# Nanobody design against an unannotated Actinomycetota protein

The target is an unannotated protein from Actinomycetota, or possibly one domain of it.

Target sequence: MPGWRPLFVTDDEGTAGTLGDVASLRLFARAREIAGTGAADVPGATVDEVVAEAVRRFGPDFAELLASCRIWLNGEAVSGSTAVTDKDEVAVLPPVSGGCR

Starting nanobody, numbered sequentially along the chain: EVQLVESGGGLVQPGGSLRLSCAASGSIGSVLQEAWYRQAPGKGRELVAGIRSDGRTTYADSVKGRFTISRDNAKNTLYLQMNSLRPEDTAVYYCAFLVHDRVTKRFYYYWGQGTLVTVSS

Here is the predicted structure of the unmutated complex.
Amino acid sequence: MPGWRPLFVTDDEGTAGTLGDVASLRLFARAREIAGTGAADVPGATVDEVVAEAVRRFGPDFAELLASCRIWLNGEAVSGSTAVTDKDEVAVLPPVSGGCR
Amino acid sequence: EVQLVESGGGLVQPGGSLRLSCAASGSIGSVLQEAWYRQAPGKGRELVAGIRSDGRTTYADSVKGRFTISRDNAKNTLYLQMNSLRPEDTAVYYCAFLVHDRVTKRFYYYWGQGTLVTVSS
Repeated sequence: MPGWRPLFVTDDEGTAGTLGDVASLRLFARAREIAGTGAADVPGATVDEVVAEAVRRFGPDFAELLASCRIWLNGEAVSGSTAVTDKDEVAVLPPVSGGCR
Repeated sequence: EVQLVESGGGLVQPGGSLRLSCAASGSIGSVLQEAWYRQAPGKGRELVAGIRSDGRTTYADSVKGRFTISRDNAKNTLYLQMNSLRPEDTAVYYCAFLVHDRVTKRFYYYWGQGTLVTVSS
């Protein structure tokens, strides 16, 4: 994966790779397949920001899947404007086979 | 719902310039990110340039210094200024918007239909 994300990270003086303002992103099923990973650290202070960063990192096939996905924070459904911290886990949950027609 | 219409593509000689436009109409919720992608024949779509709602921009290494993404919020129009065009820039260019819909509470990714840019002598 290219390391071109420096324009994506907030302008906070480039602390040595410390991702203090990143959330833990968990990816399941089709989202995991498209992203090529089940977990990533993604910068963002809200669920909206985390999702936008994930789209930029994982590309348009991931972005198109989102309309059918649920987004959870720490195992609970939340709105996109919900604040997140580096102790939080944001999950992208596409429908399973036969589960979302 | 957001509808996106690209324009400004065409045939241009190497070294030339084009400006692409993407006019957006309709919107429910927040536009989180706007981008230009391109797809050359036989290849997947690749990100060319993006702009976030806070104005931060990003560029593919292959276009940095030659292309400029910008937005006119009053006209709901996204632009890509392409200078010093090269044959390898030949592709169909698509605009895309990431929107968080406040009514459905889902994230949608909208695409335009594309505009062809051909760089050839």

All structures and changes in binding described here come from computation, not from measurement.

## The target surface around Asp48 and Ala67

Trial 1 introduces p.Leu32Arg in the binder's CDR1, where the leucine packs against target Asp48. Predicted affinity is much lower, and the mutation is dropped. No reliable pose emerges. Although arginine could in principle pair with the aspartate, the site may suit a compact, nonpolar side chain better than a long, charged one.

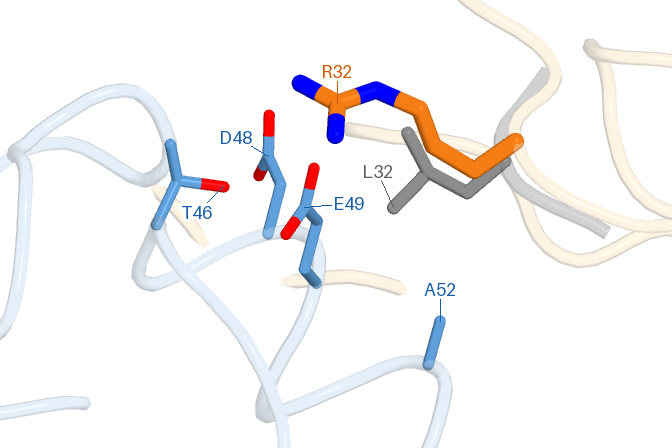
The p.Leu32Arg variant overlaid on the earlier pose near target Asp48, Glu49 and Ala52, with the old side chain in gray, the new one in orange and target residues in blue. Each close-up shows one of several predicted models, with close polar atoms joined by dashes; some don't hold up in repeat predictions, and the text doesn't count them.

In trial 2, p.Tyr108Phe removes the hydroxyl from a CDR3 tyrosine that rests on target Ala67. The mutation is predicted to be deleterious, so tyrosine stays. The variant cannot be placed with confidence, and the original packing contact does not explain why the hydroxyl should matter.

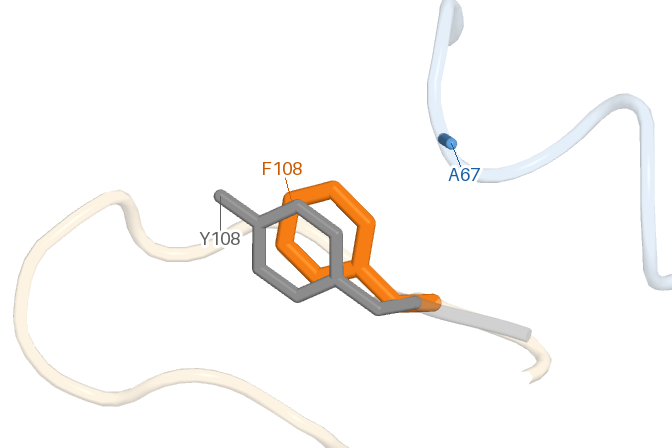
The p.Tyr108Phe mutation beside target Ala67.

Trial 3 adds a hydroxyl to the neighboring ring with p.Phe107Tyr. The phenylalanine packs on target Val51, Leu66 and Ile71, and its backbone hydrogen-bonds to that of Ala67. Predicted affinity is higher, and this becomes the best design so far. In a shifted pose, Tyr107 keeps all these contacts while also packing against and hydrogen-bonding to target Asp48. Tyrosine probably suits a hydrophobic patch with an acidic rim, since the ring covers the patch and the hydroxyl finds a polar partner.

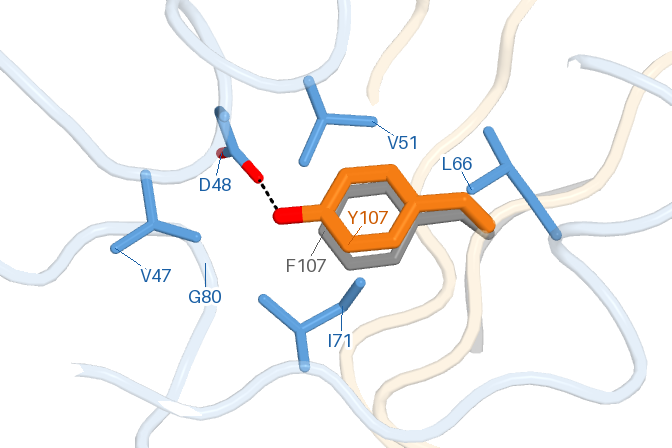
The p.Phe107Tyr mutation among target Asp48, Val51, Leu66 and Ile71, with the old binder overlaid on the new pose.

## The binder's CDR1 and CDR3

Trial 4 tests p.Ser30Asn at a CDR1 position with no persistent target contact. It is predicted to be neutral and is not retained. The pose moves, but asparagine finds no steady partner either, which suggests that this polar exchange lies outside the working interface.

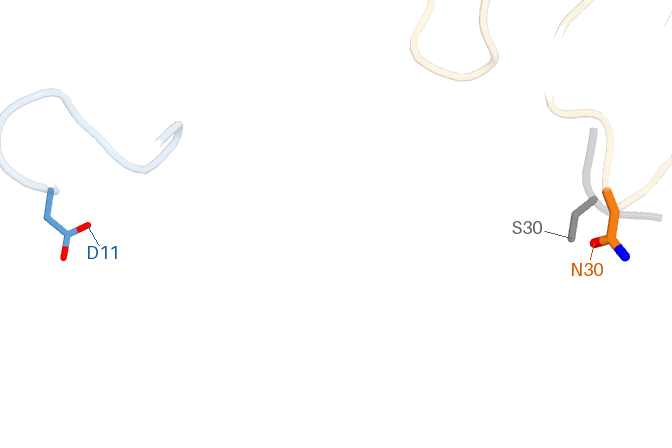
The p.Ser30Asn mutation, shown with target Asp11.

Trial 5, p.His100Trp, replaces a CDR3 histidine that hydrogen-bonds to target Asp48. Predicted affinity is far lower, and histidine is kept. The binder shifts, and the tryptophan lies against target Ser79 and Gly80 without the bond to Asp48. Packing a bulky ring on these small residues seems a poor exchange for a polar contact with the carboxylate.

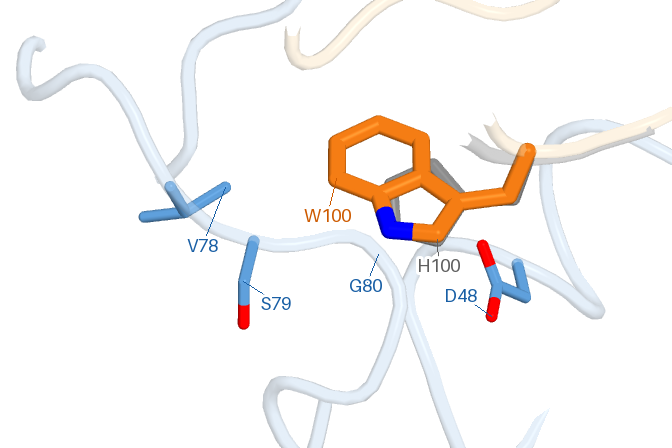
The p.His100Trp mutation near target Asp48, Ser79 and Gly80, with the old binder overlaid on the new pose.

Trial 6 combines p.Ser30Gly in CDR1 with p.Leu98Pro in CDR3. The serine has no steady contact, whereas the leucine packs on target Ala52 and Val55. The pair is predicted to be strongly deleterious and is discarded. No dependable pose is found. Proline could both remove hydrophobic packing and distort the start of CDR3, but its effect cannot be separated from that of the flexible glycine.

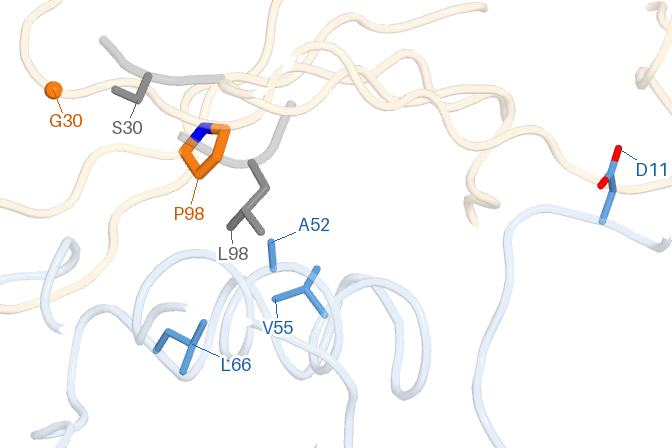
The p.Leu98Pro and p.Ser30Gly mutations, shown with target Asp11, Ala52, Val55 and Leu66.

In trial 7, p.Gln33Trp alters a CDR1 residue that only grazes target Ala52, Val55 and Arg56. The mutation is predicted to be beneficial and joins Tyr107 in the best design so far. Trp33 packs on target Val55 and Arg56. As the pose adjusts, binder Tyr109 gains packing on target Pro60 and Glu64, while binder Trp111 loses its packing on Glu64. The broad indole probably fills space that glutamine leaves open, covering the valine and the long arginine side chain.

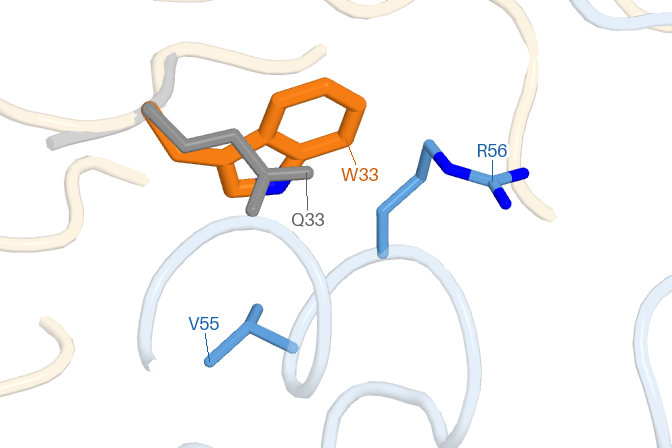
The p.Gln33Trp mutation beside target Val55 and Arg56, with the old binder overlaid on the new pose.

Trial 8 pairs p.Tyr107Arg with p.Tyr108Phe. Binder Tyr107 packs on target Asp48, Val51, Leu66 and Ile71 and hydrogen-bonds to Asp48 and the Ala67 backbone, while Tyr108 rests on Ala67. Predicted affinity is much lower, and both tyrosines remain. The complex has no credible pose. Since p.Tyr108Phe is already unfavorable alone in trial 2, arginine cannot take all the blame, although placing a charge on the hydrophobic patch plausibly adds to the loss.

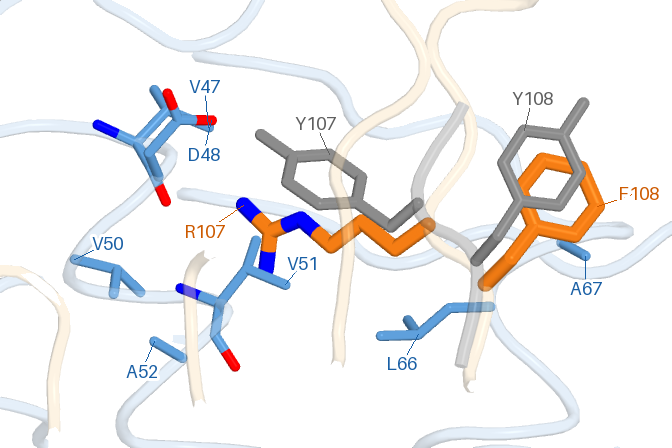
The p.Tyr107Arg and p.Tyr108Phe variant overlaid on the earlier pose near target Asp48, Val51, Leu66 and Ala67.

## CDR2 and the CDR3 contacts at Asp48 and Ala67

Trial 9 places aromatic residues in CDR2 through p.Arg56Tyr and p.Thr58Phe. Binder Arg56 lightly brushes target Asp12, and binder Thr58 does the same to target Thr10 and Arg56. Together the mutations are predicted to be highly deleterious, and neither is kept. The binding geometry becomes uncertain. The loss of such faint contacts does not account for this, though the rings might crowd the interface or reshape the loop.

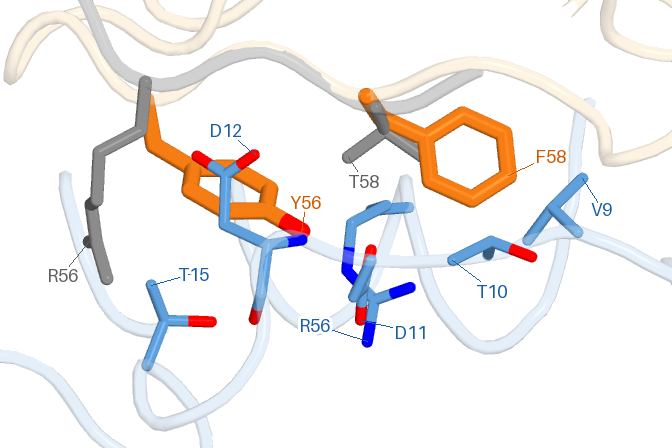
The p.Arg56Tyr and p.Thr58Phe variant overlaid on the earlier pose near target Thr10, Asp12 and Arg56.

Trial 10 applies p.His100Trp together with p.Arg106Ser in CDR3. The histidine packs against and hydrogen-bonds to target Asp48, and the arginine hydrogen-bonds to the backbone of target Ala67. Predicted affinity is again far lower, leaving the best design so far unchanged. No trustworthy pose is obtained. Given trial 5, the tryptophan could be sufficient to cause the loss, so little can be concluded here about the serine.

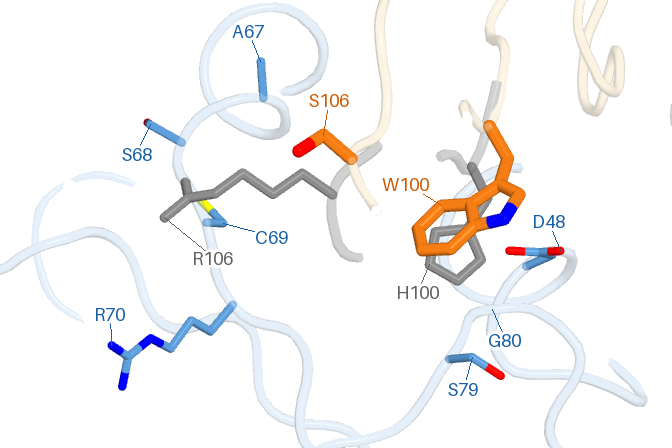
The p.His100Trp and p.Arg106Ser mutations near target Asp48, Ala67, Ser79 and Gly80.

In trial 11, p.Arg52Thr accompanies p.Tyr59Arg in CDR2. Binder Arg52 forms a salt bridge with target Glu53 but also lies near the like charge of target Arg56, and binder Tyr59 has only a glancing contact with target Thr10. The combination is predicted to be strongly deleterious and is set aside. In the altered pose, Thr52 has no steady contact, Arg59 still just brushes Thr10, and binder Asp54 approaches the similarly negative target Glu49. Leaving Glu53 without its partner and bringing two acids together may both contribute, but neither mutation is tested alone.

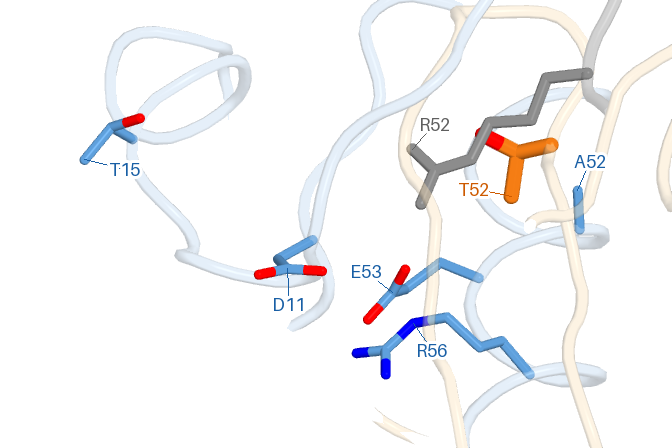
The p.Arg52Thr mutation near target Ala52, Glu53 and Arg56.

Trial 12 combines p.Arg52Gln with p.His100Arg. Binder Arg52 bridges to target Glu53 close to target Arg56, while binder His100 packs on and hydrogen-bonds to target Asp48. Predicted affinity is higher, and both mutations enter the best design so far alongside Trp33 and Tyr107.

The pose shifts, with Gln52 hydrogen-bonding to Glu53 and Arg100 forming a salt bridge with Asp48 while packing on that residue and on target Gly80. Glutamine appears long enough to reach Glu53 without bringing a positive charge near target Arg56, and Arg100 offers Asp48 a fully charged partner. Either change, or both, could underlie the gain.

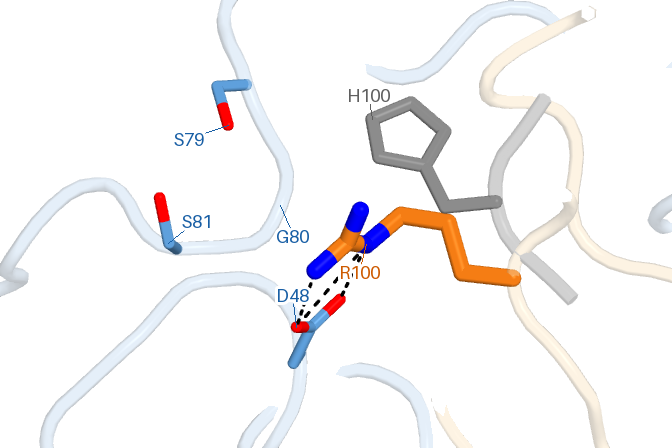
The p.His100Arg mutation near target Asp48, Ser79, Gly80 and Ser81.

## The target's helical face and its margins

Trial 13 tests p.Leu98Phe at the CDR3 leucine lying against target Ala52 and Val55. With this mutation, predicted affinity is much lower, so leucine is retained. The variant has no well-defined pose. Both side chains are hydrophobic, which suggests that the larger, rigid ring does not fit the space against the helix.

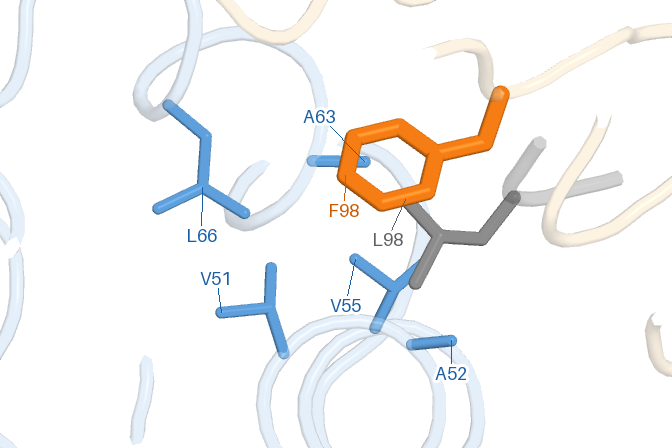
The p.Leu98Phe mutation facing target Val51, Ala52, Val55 and Leu66.

In trial 14, p.Thr58Asp changes a CDR2 threonine that makes only slight contact with target Arg56. Predicted affinity is essentially unchanged, and threonine stays. The aspartate does pack against target Arg56 and form a salt bridge with it. At the edge of an interface, such a pair may do little more than repay the cost of drawing two charges away from water.

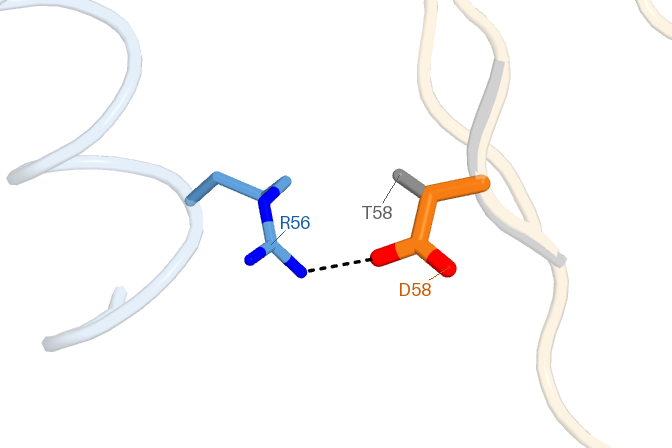
The p.Thr58Asp mutation beside target Arg56, with the old binder overlaid on the new pose.

Trial 15 examines p.Arg106Ser on its own, replacing the CDR3 arginine that hydrogen-bonds to the backbone of target Ala67. The substitution is predicted to be neutral and is not carried forward. The pose shifts and the serine only skims Ala67, so the bond appears dispensable in this design. This supports tryptophan as the main cause of the loss in trial 10, although the background differs.

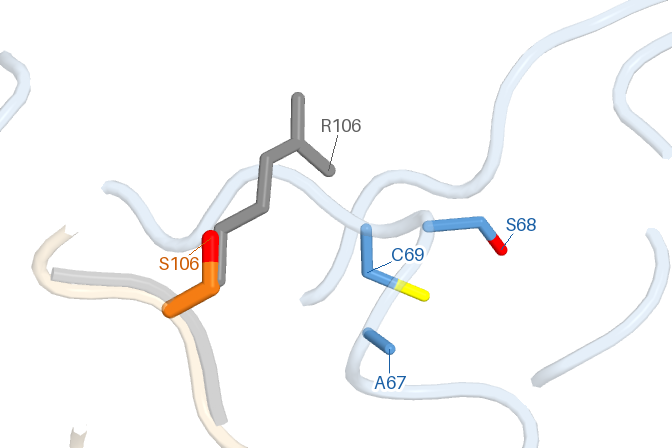
The p.Arg106Ser mutation near target Ala67, Ser68 and Cys69.

Trial 16 introduces p.Tyr109Ser at a CDR3 tyrosine that spans target Val55, Pro60, Ala63 and Glu64. Predicted affinity is lower, and the tyrosine is kept. Serine packs only on Ala63 and hydrogen-bonds to its backbone. The new bond apparently cannot replace the broad surface that a ring covers across the two helices.

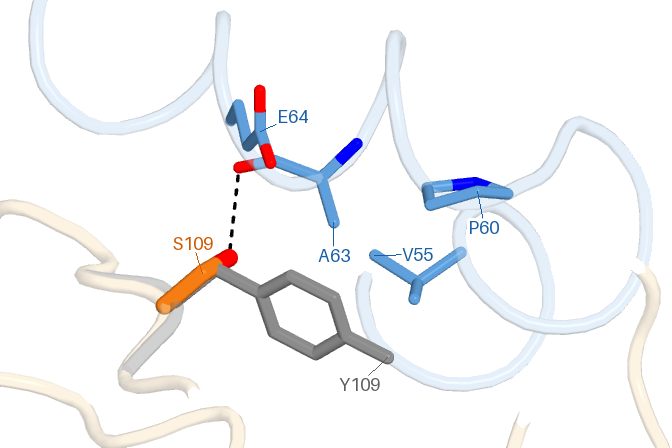
The p.Tyr109Ser mutation among target Val55, Pro60, Ala63 and Glu64.

Trial 17 brings together p.Ile51Phe and p.Arg56Glu in CDR2. Binder Ile51 has no persistent target contact, and binder Arg56 now just grazes target Glu53. The pair is predicted to be deleterious and is dropped. Neither new residue makes a steady contact, so the contacts offer little explanation. Reversing a charge near target acids or disturbing the nanobody's own packing are both possibilities.

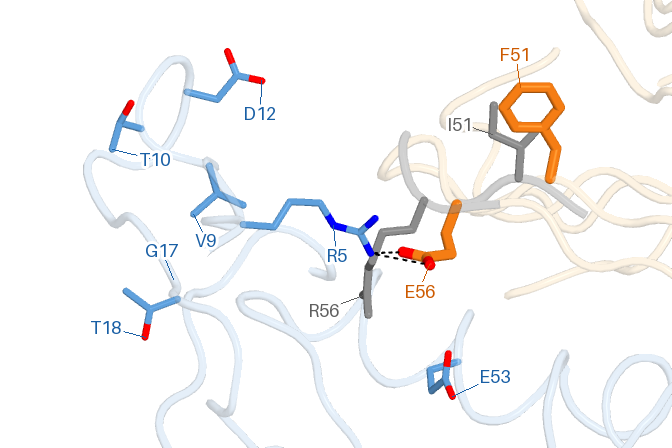
The p.Arg56Glu and p.Ile51Phe mutations, shown with target Arg5, Thr10, Asp12 and Glu53.

In trial 18, p.Leu98Ile exchanges the leucine on target Ala52 and Val55 for its isomer. The mutation is predicted to be severely deleterious, and leucine remains. Once more, no pose can be assigned with confidence. Isoleucine has the same size but branches closer to the backbone, so this result, together with the phenylalanine and proline variants, points to a requirement for shape as well as hydrophobicity.

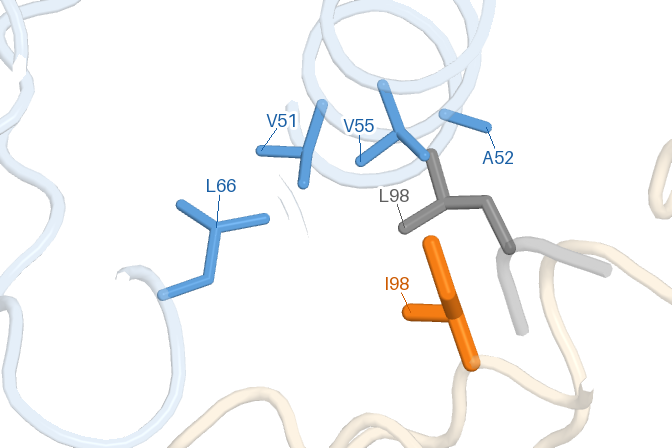
The p.Leu98Ile mutation facing target Val51, Ala52, Val55 and Leu66.

Trial 19, p.Tyr109Phe, removes the hydroxyl from the binder ring that packs on target Val55, Pro60, Ala63 and Glu64. The change is predicted to be neutral and is not adopted. After a shift in pose, phenylalanine loses Val55 but still covers Pro60, Ala63 and Glu64. Set beside the serine variant, this suggests that the ring matters here and the hydroxyl is optional.

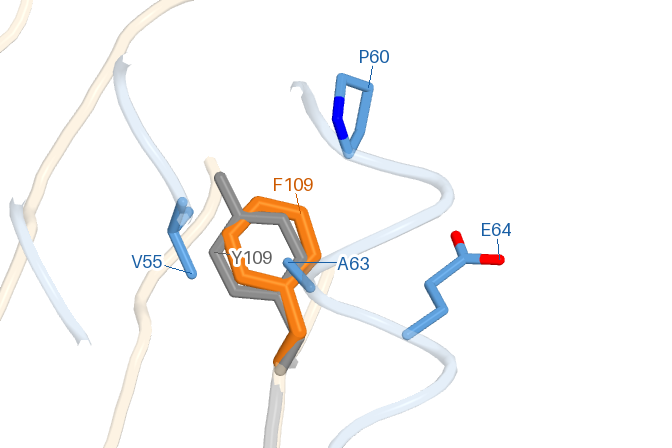
The p.Tyr109Phe mutation among target Val55, Pro60, Ala63 and Glu64.

## The interface as a whole

The best design overall is that of trial 12, carrying p.Gln33Trp, p.Arg52Gln, p.His100Arg and p.Phe107Tyr. Its predicted affinity is much higher than that of the starting nanobody, and its interface is modelled with confidence.

Final sequence: EVQLVESGGGLVQPGGSLRLSCAASGSIGSVLWEAWYRQAPGKGRELVAGIQSDGRTTYADSVKGRFTISRDNAKNTLYLQMNSLRPEDTAVYYCAFLVRDRVTKRYYYYWGQGTLVTVSS

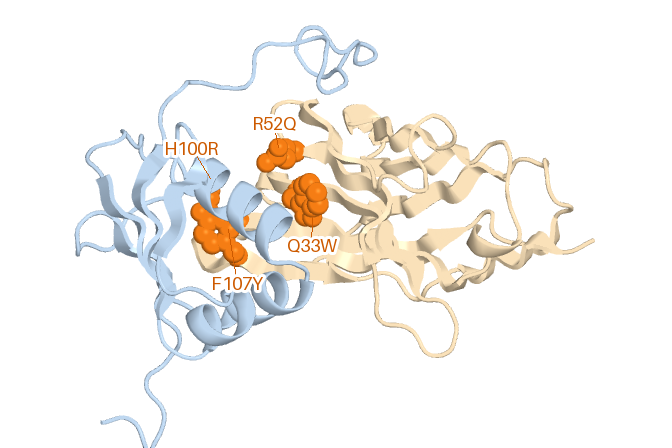
The final complex, with the target in pale blue, the binder in pale orange and the side chains that differ from the start as orange spheres.

The predictions favor a binder that covers the hydrophobic face of the target's helices and supplies polar partners to the neighboring acids. Binder position 107 prefers tyrosine, whose ring lies on target Val51, Leu66 and Ile71 while it hydrogen-bonds to Asp48. Position 98 needs leucine against target Ala52 and Val55, and position 33 benefits from tryptophan over target Val55 and Arg56. Position 109 wants an aromatic ring by target Pro60, Ala63 and Glu64, whereas positions 108 and 32 are best left as tyrosine and leucine.

Among the polar contacts, the favored combination is binder Arg100 at target Asp48 with binder Gln52 at target Glu53. The unmutated framework also takes part in the final model: binder Tyr37, Arg45 and Trp111 pack on target Pro60, Arg45 forms salt bridges with target Asp61 and Glu64, and Trp111 hydrogen-bonds to Glu64.

Binder positions 30, 58 and 106 tolerate the single polar substitutions tried, without predicted gain. The predictions argue against arginine at 32, tryptophan at 100, phenylalanine at 108, a small residue at 109 and any of the tested replacements for Leu98. They also disfavor, as parts of paired mutations, arginine at 107 and bulky aromatic residues in CDR2.